Changing a nanobody against a TfoX/Sxy family protein

The target is a TfoX/Sxy family protein from a Rhodobiaceae bacterium.

Target sequence: MSEGFQAYLEDLFAGVPGISFRRMFGGTGIFRDGVMIALVVSDVLYLKADDETAPRFEAEGKGPFFYSRKGKQVSLSYYEAPEALFEDTDTFRAWIDTATGVALAGQKDKRRKL

Starting nanobody, numbered sequentially: QVQLQESGGGLVQAGGSLRLSCAASGSISADDSMGWYRQAPGKQRELVAHSMLEFMTKYADSVKGRFTISRDNAKNTVYLQMNSLKPEDTAVYYCNANVYLGGGGSEDYWGQGTQVTVSS

Folding the sequences together gives this model.
Amino acid sequence: MSEGFQAYLEDLFAGVPGISFRRMFGGTGIFRDGVMIALVVSDVLYLKADDETAPRFEAEGKGPFFYSRKGKQVSLSYYEAPEALFEDTDTFRAWIDTATGVALAGQKDKRRKL
Amino acid sequence: QVQLQESGGGLVQAGGSLRLSCAASGSISADDSMGWYRQAPGKQRELVAHSMLEFMTKYADSVKGRFTISRDNAKNTVYLQMNSLKPEDTAVYYCNANVYLGGGGSEDYWGQGTQVTVSS
């Protein structure tokens, strides 16, 4: 993630408590209170999604992040953020809260498998 | 609760190769970090390599270019391919998972460790 994009995202997330960035080779994870809610690859923001929220991304023309594994495309449950998310704070907050809810529901699913 | 089982350690001559495996059981997902640490006698445990989402990786400088981490999320298994091994790579290698379980935090899980010994 470029320094300029990181600064931009840090400013966007400033009003959201509990946000931290974890930079790695290949991408950056964005965590809220220890739960991953977003992914940044090549200066593109992706948000955690599930079967219920994915149609909202698709309605904006956005799809899941793909990466190559042994020559095959693999998708993740992270969808590219719609452009509207970047245009005002209320829209940004709504999309982030939706991603947070998906991530928290995923934590409950982990406990049920026990 | 996550349980980790390492395999693949042993004795190898310098310049040789080994492949470590670590299978995880219990609640773990692609968003959770998995990887390898090592500890030589009289030294602190140090990061070797970690992976998240199969494609995001981090390596210690001392192993870059020689070691490769890979991860199969369908099997909840992480691998460490160790090439061009040196005597200074001799250590107990521990599998680690950092798992986000809710409630605002993550938890580290550790395997029992597997001995890697590189002879000159």
């Amino acid at each position: 993630m470029s320094e300029g994009f990181q600064a931009y995202l840090e400013d966007l997330f400033a009003g959201v408590p509990g946000i931290s960035f974890r930079r790695m080779f290949g991408g950056t994870g964005i965590f809220r209170d220890g739960v991953m809610i977003a992914l940044v690859v090549s200066d593109v923001l992706y948000l955690k999604a599930d079967d219920e929220t994915a149609p909202r991304f698709e309605a904006e023309g956005k799809g899941p992040f793909f990466y190559s594994r042994k020559g095959k495309q693999v998708s993740l449950s992270y969808y590219e953020a719609p452009e509207a998310l970047f245009e005002d704070t209320d829209t940004f907050r709504a999309w982030i809260d939706t991603a947070t809810g998906v991530a928290l529901a995923g934590q409950k699913d982990k406990r049920r498998k026990l | 609760q996550v349980q980790l089982q390492e395999s693949g350690g042993g004795l190898v001559q310098a310049g040789g190769s080994l492949r470590l495996s670590c299978a995880a059981s219990g609640s773990i997902s692609a968003d959770d970090s998995m990887g390898w640490y090592r500890q030589a006698p009289g030294k602190q445990r140090e990061l070797v390599a970690h992976s998240m989402l199969e494609f995001m990786t981090k390596y210690a400088d001392s192993v870059k270019g020689r070691f490769t981490i890979s991860r199969d999320n369908a099997k909840n298994t992480v691998y460490l391919q160790m090439n061009s091994l040196k005597p200074e790579d001799t250590a107990v290698y521990y599998c680690n998972a950092n798992v986000y379980l809710g409630g605002g935090g993550s938890e580290d899980y550790w395997g029992q460790g597997t001995q890697v010994t590189v002879s000159s």

All structures and binding outcomes here are computed predictions, not measurements.

What is the expected effect of changing the binder's aspartate 31 to phenylalanine, glycine 104 to isoleucine and glycine 105 to arginine? Asp31 forms a salt bridge with target Lys48 and a hydrogen bond with target Tyr78, while the glycines only graze the target.

Result: Binding is expected to fall sharply, and the starting design stays. The variant cannot be placed reliably on the target. Losing the aspartate's polar bonds may be responsible, as may stiffening the glycine-rich loop.

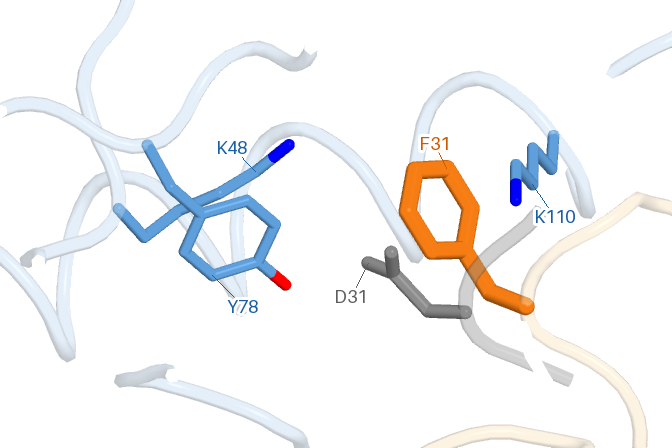
Aspartate 31 to phenylalanine, with the old side chain gray, the new one orange and target Lys48, Tyr78 and Lys110 blue. Only one of the repeated predictions is pictured each time, with dashes for its possible hydrogen bonds; the text follows the consensus of the predictions, so the two can differ.

Should I expect a boost from serine 27 to tyrosine and tyrosine 100 to asparagine? Ser27 touches target Lys110 and Leu114. Tyr100 hydrogen-bonds to target Arg22, rests on target Phe31 and Gly34, and bonds through its backbone to target Gln107 and Lys110.

Result: Yes, a boost is predicted, and both changes are kept. Tyr27 lies against target Lys110 and Lys113, Asn100 retains the backbone bond to that Lys110, and binder Ser29 gains a bond to it. Added contact around these lysines may outweigh the lost ring at 100.

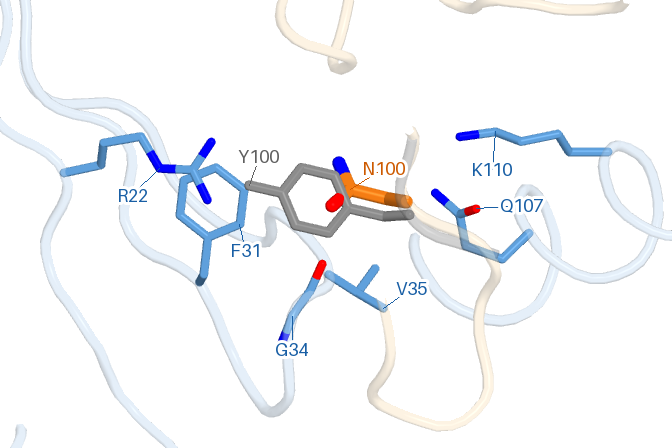
Tyrosine 100 to asparagine, with target Arg22, Phe31, Gly34 and Lys110.

Is a variant with asparagine 98 to serine, glycine 102 to leucine and glycine 104 to aspartate predicted to bind more strongly than the best design so far? Asn98 has no stable contact, while the glycines make backbone hydrogen bonds to target Arg111 and Asp33, respectively.

Result: No, predicted binding is about equal, and the changes are dropped. Leu102 adds packing against target Leu104 and Gln107, but Asp104 and Ser29 of the binder lose their hydrogen bonds. Gains and losses may cancel.

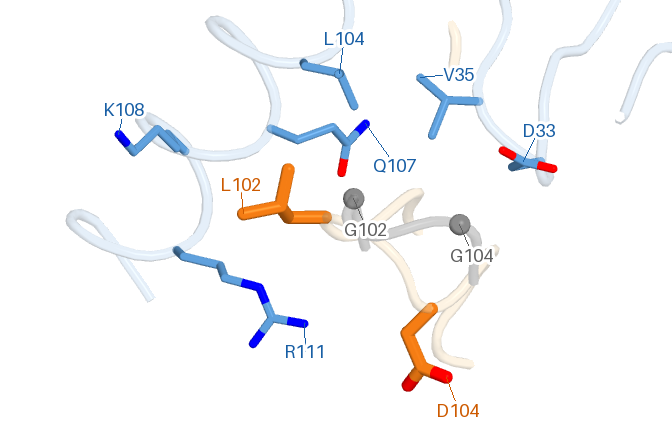
Glycine 102 to leucine and glycine 104 to aspartate, with target Asp33, Leu104, Gln107 and Arg111.

Do tyrosine 27 to serine and phenylalanine 55 to valine reduce predicted affinity? Tyr27 touches target Lys110 and Lys113, and Phe55 covers a hydrophobic patch of target Gly26, Leu39, Val41, Phe65 and Tyr67.

Result: Yes, modelled affinity falls, so neither is kept. Ser27 reaches only target Lys110, and Val55 only target Tyr67. Valine is probably too short to cover the patch.

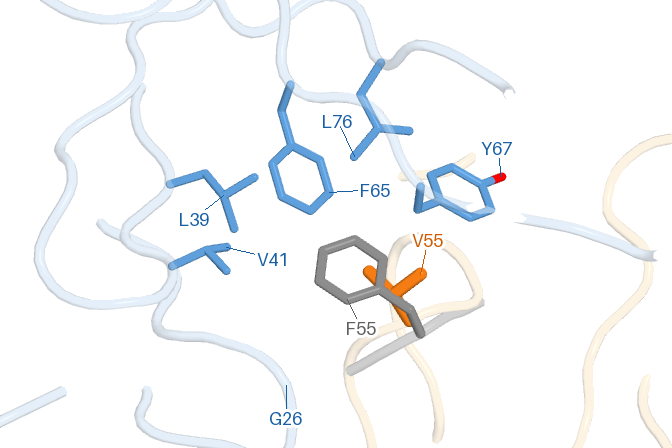
Phenylalanine 55 to valine, with target Leu39, Val41, Phe65 and Tyr67.

Is the target expected to be bound less tightly after aspartate 31 to phenylalanine and asparagine 98 to glutamine? Here Asp31 hydrogen-bonds to target Tyr78, and Asn98 has no lasting partner.

Result: Yes, far less tightly by prediction, and the variant is set aside. No dependable binding position emerges. Both variants with phenylalanine at 31 fare this way, suggesting that the polar site suits aspartate.

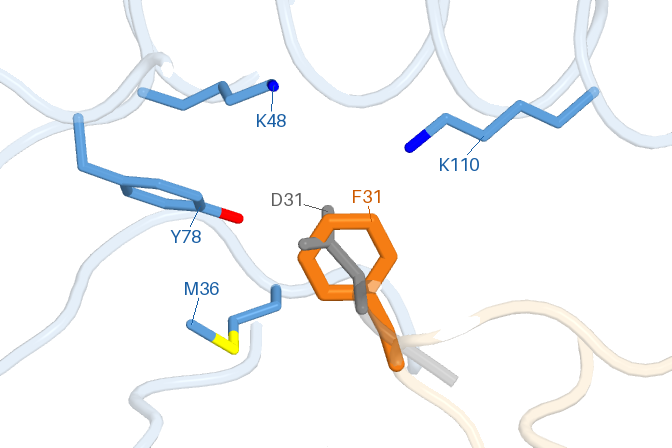
Aspartate 31 to phenylalanine, with target Met36, Lys48 and Tyr78.

How do tyrosine 27 to glutamate, aspartate 32 to glutamine and asparagine 100 to threonine rate? All three original residues engage target Lys110, through packing, a salt bridge and a backbone hydrogen bond, respectively.

Result: They are predicted to be harmful and are discarded. Glu27 and Gln32 hold no stable contact, and Thr100 rests on target Gln107. Releasing target Lys110 is the likely cost.

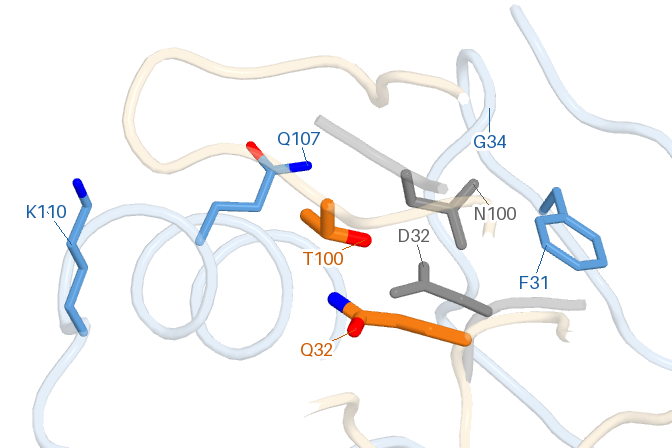
Asparagine 100 to threonine and aspartate 32 to glutamine, with target Gln107 and Lys110.

In short, what are tyrosine 27 to glutamine, serine 51 to phenylalanine and asparagine 100 to tryptophan expected to do to binding? Tyr27 and Asn100 both contact target Lys110, and Ser51 brushes target Met24.

Result: They are expected to diminish it greatly and are not adopted. The complex is too uncertain for contacts to explain why, though two large new rings may crowd the interface.

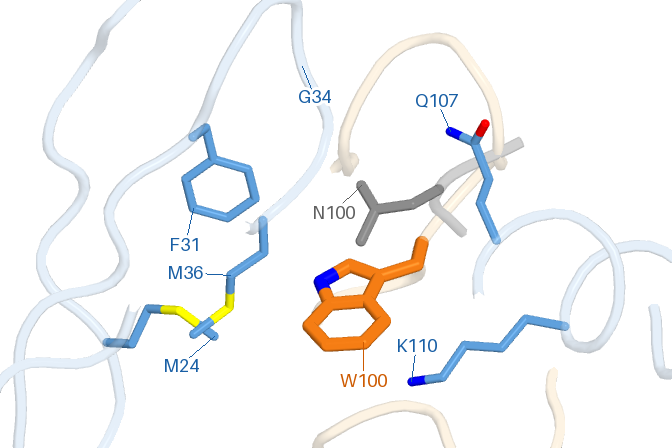
Asparagine 100 to tryptophan, with target Phe31, Gly34 and Lys110.

Is a boost predicted from phenylalanine 55 to leucine and glycine 102 to arginine? Phe55 spans the hydrophobic patch, and the Gly102 backbone bonds to target Arg111.

Result: No, expect a decline, so the best design so far stands. Leu55 touches only target Tyr67, Arg102 meets target Gln107 and Lys108, and binder Tyr27 leaves target Lys113. Being hydrophobic appears insufficient at 55 if the side chain misses most of the patch.

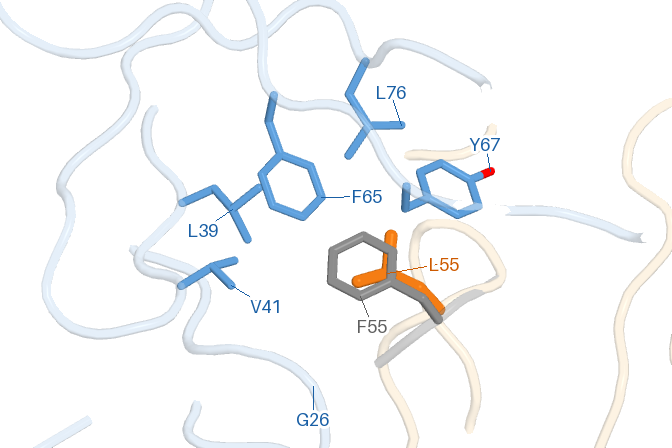
Phenylalanine 55 to leucine, with target Leu39, Phe65 and Tyr67.

Is the binder modelled as stronger with tyrosine 27 to histidine, aspartate 32 to tyrosine and leucine 101 to phenylalanine? Tyr27 lies on target Lys110 and Lys113, Asp32 pairs with that Lys110, and the Leu101 backbone bonds to target Arg111.

Result: No, it is predicted to be much weaker, and none is retained. There is no trustworthy arrangement to inspect, but tyrosine cannot replace the charge of Asp32, which may contribute.

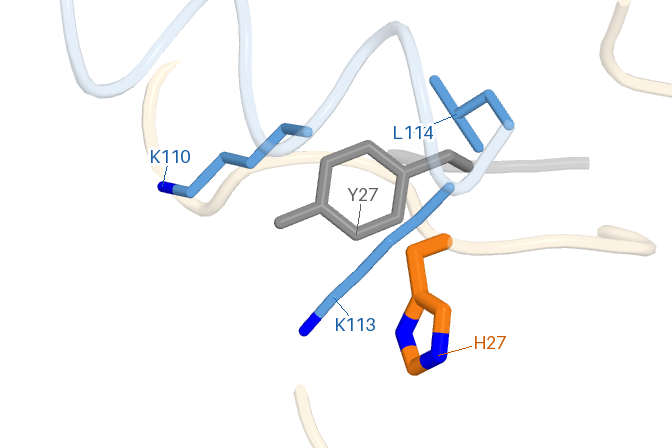
Tyrosine 27 to histidine, with target Lys110, Lys113 and Leu114.

Do methionine 52 to isoleucine and phenylalanine 55 to isoleucine lower computed affinity? Met52 touches target Met24, Phe31 and Met36, while Phe55 occupies the hydrophobic patch.

Result: No, they raise predicted affinity, and both carry forward. Ile52 keeps target Met24, and Ile55 contacts target Leu39, Phe65, Tyr67 and now Leu76. Binder Leu53 gains target Tyr78, and binder Asn100 gains target Gly34 and Val35. Isoleucine at 55 reaches more of the patch than the equally sized leucine, so shape probably matters, although either change could drive the gain.

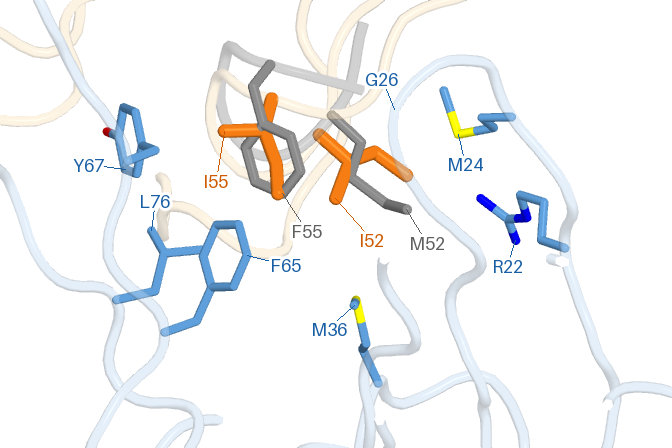
Phenylalanine 55 to isoleucine and methionine 52 to isoleucine, with target Met24, Phe65, Tyr67 and Leu76.

Is binding expected to loosen after tyrosine 27 to serine, leucine 101 to tyrosine and glycine 104 to asparagine? Tyr27 now touches target Lys113, Leu101 has its backbone bond to target Arg111, and Gly104 skims target Asp33.

Result: No, it is computed to tighten, making this the best design so far. Ser27 and Tyr101 both rest against target Lys110, while Asn104 has no regular partner. The new ring may suit the lysine's hydrocarbon stem, though its effect is not isolated.

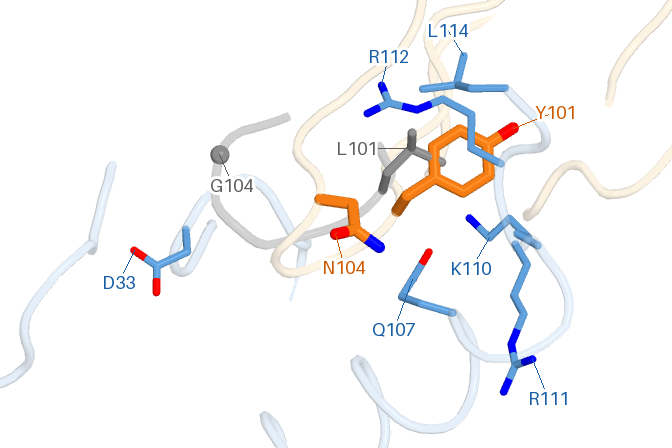
Leucine 101 to tyrosine and glycine 104 to asparagine, with target Asp33, Lys110 and Arg111.

How would you rate isoleucine 55 to valine with glycine 102 to glutamine? Ile55 contacts target Leu39, Phe65, Tyr67 and Leu76, whereas Gly102 makes only glancing contacts.

Result: The pair is expected to be very harmful and is left behind. Val55 loses target Leu39 and Leu76, Gln102 meets target Leu104, and binder Asn100 loses target Val35. Valine again seems too short, and replacing glycine may also disturb its loop.

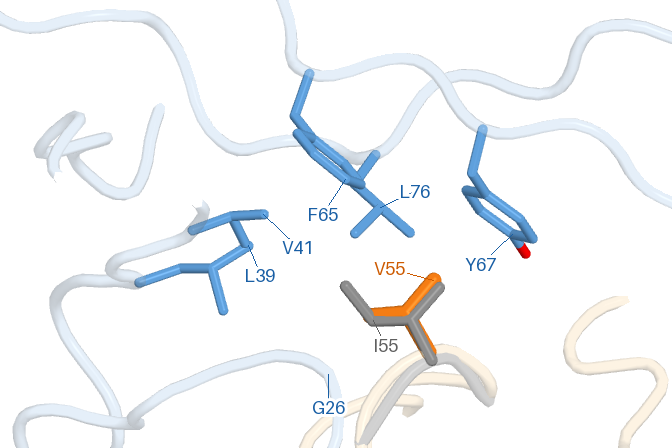
Isoleucine 55 to valine, with target Leu39, Phe65, Tyr67 and Leu76.

What effect is expected from isoleucine 52 to leucine and tyrosine 101 to leucine? Ile52 sits against target Arg22 and Met24, and Tyr101 against target Lys110.

Result: Binding is expected to drop steeply, so both are rejected. Leu52 trades target Arg22 for Met36, Leu101 has only a backbone bond to target Arg111, and binder Ile55 loses target Leu39. The missing ring and the shifted hydrophobic packing may both count.

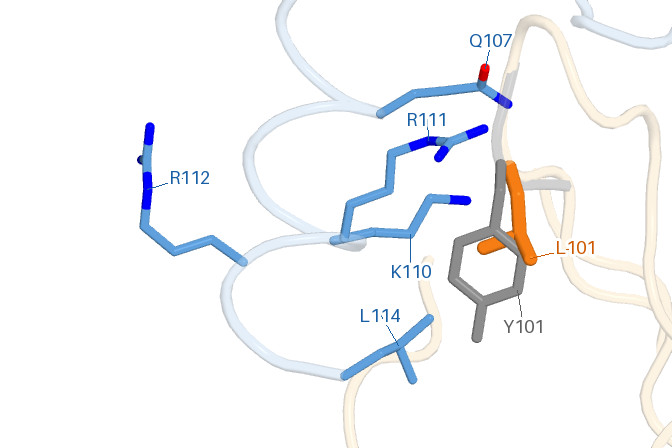
Tyrosine 101 to leucine, with target Lys110 and Arg111.

Should I expect serine 29 to alanine and tyrosine 101 to isoleucine to improve binding? Ser29 grazes target Lys110, on which Tyr101 leans.

Result: No, a decline is predicted, and neither stays. Ala29 makes no consistent contact, Ile101 only brushes target Gln107, and binder Glu54 loses its packing against target Arg69. Like leucine, isoleucine seems a poor substitute for the ring at 101.

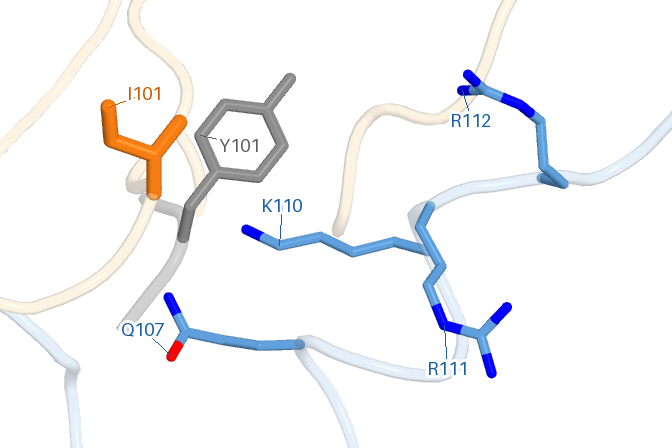
Tyrosine 101 to isoleucine, with target Gln107 and Lys110.

Are threonine 57 to isoleucine and asparagine 100 to aspartate predicted to give a stronger binder? Thr57 pairs backbone to backbone with target Phe25, and Asn100 contacts target Gly34, Val35 and Lys110.

Result: No, the variant is modelled as far weaker and is dropped. Ile57 preserves the backbone pairing, while Asp100 shifts a hydrogen bond from target Gly34 to Val35. Some packing against target Leu39 and Arg69 disappears elsewhere. A negative charge near target Asp33 may be unfavorable, but the contacts do not clearly explain so large a fall.

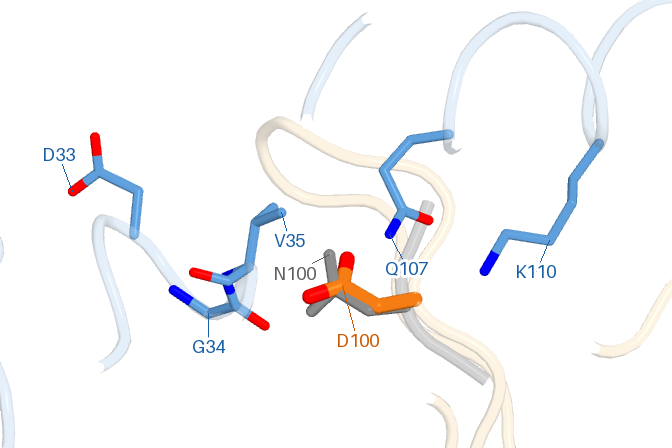
Asparagine 100 to aspartate, with target Asp33, Gly34, Val35 and Lys110.

Is modelled affinity reduced by isoleucine 52 to phenylalanine, glutamate 54 to tryptophan and asparagine 100 to aspartate? Ile52 touches target Arg22 and Met24, Glu54 bonds to target Tyr67 and forms a salt bridge with target Arg69, and Asn100 bonds to target Gly34 and Lys110.

Result: Yes, predicted affinity falls greatly, and the changes are not kept. The binder has no reliable placement. Added bulk, the removed salt bridge and the charge at 100 are all plausible causes.

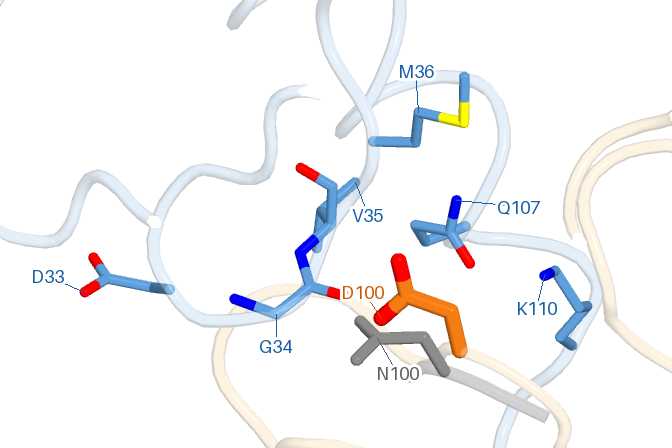
Asparagine 100 to aspartate, overlaid on the earlier design's pose, with target Asp33, Gly34, Val35 and Lys110.

The best design overall is predicted to bind far better than the start. It carries methionine 52 to isoleucine, phenylalanine 55 to isoleucine, tyrosine 100 to asparagine, leucine 101 to tyrosine and glycine 104 to asparagine, with position 27 back at serine.

Final sequence: QVQLQESGGGLVQAGGSLRLSCAASGSISADDSMGWYRQAPGKQRELVAHSILEIMTKYADSVKGRFTISRDNAKNTVYLQMNSLKPEDTAVYYCNANVNYGGNGSEDYWGQGTQVTVSS

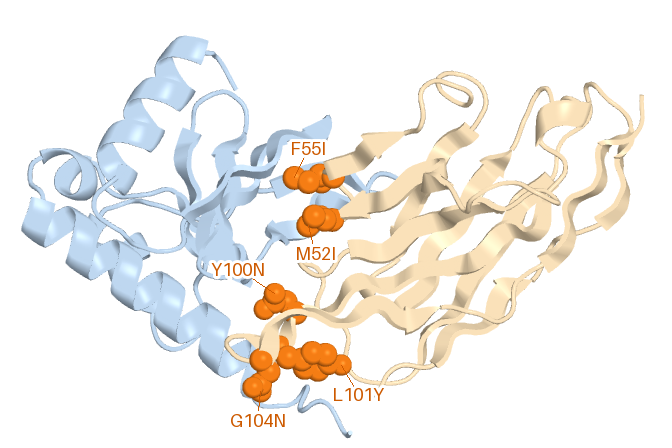
The final complex, with the target pale blue, the binder pale orange and side chains that differ from the start as orange spheres.

What does this target want from a binder? Because changes always come in groups, preferences at single positions are inferred. The predictions favor a hydrophobic center in the binder's second binding loop: Ile52, Leu53, Ile55 and Met56, covering target Met24, Met36, Leu39, Phe65, Tyr67 and Leu76. Beside it, binder Thr57 pairs with the backbone of target Phe25.

Around that center, they favor acidic side chains at binder 31, 32 and 54, facing target Lys48, Lys110 and Arg69, respectively. In the third loop they favor neutral asparagine at 100, bonded to target Gly34, and tyrosine at 101, against target Lys110. They disfavor variants with valine or leucine at 55, aspartate at 100, an aliphatic replacement for Tyr101, or aromatic rings in place of the three acidic residues.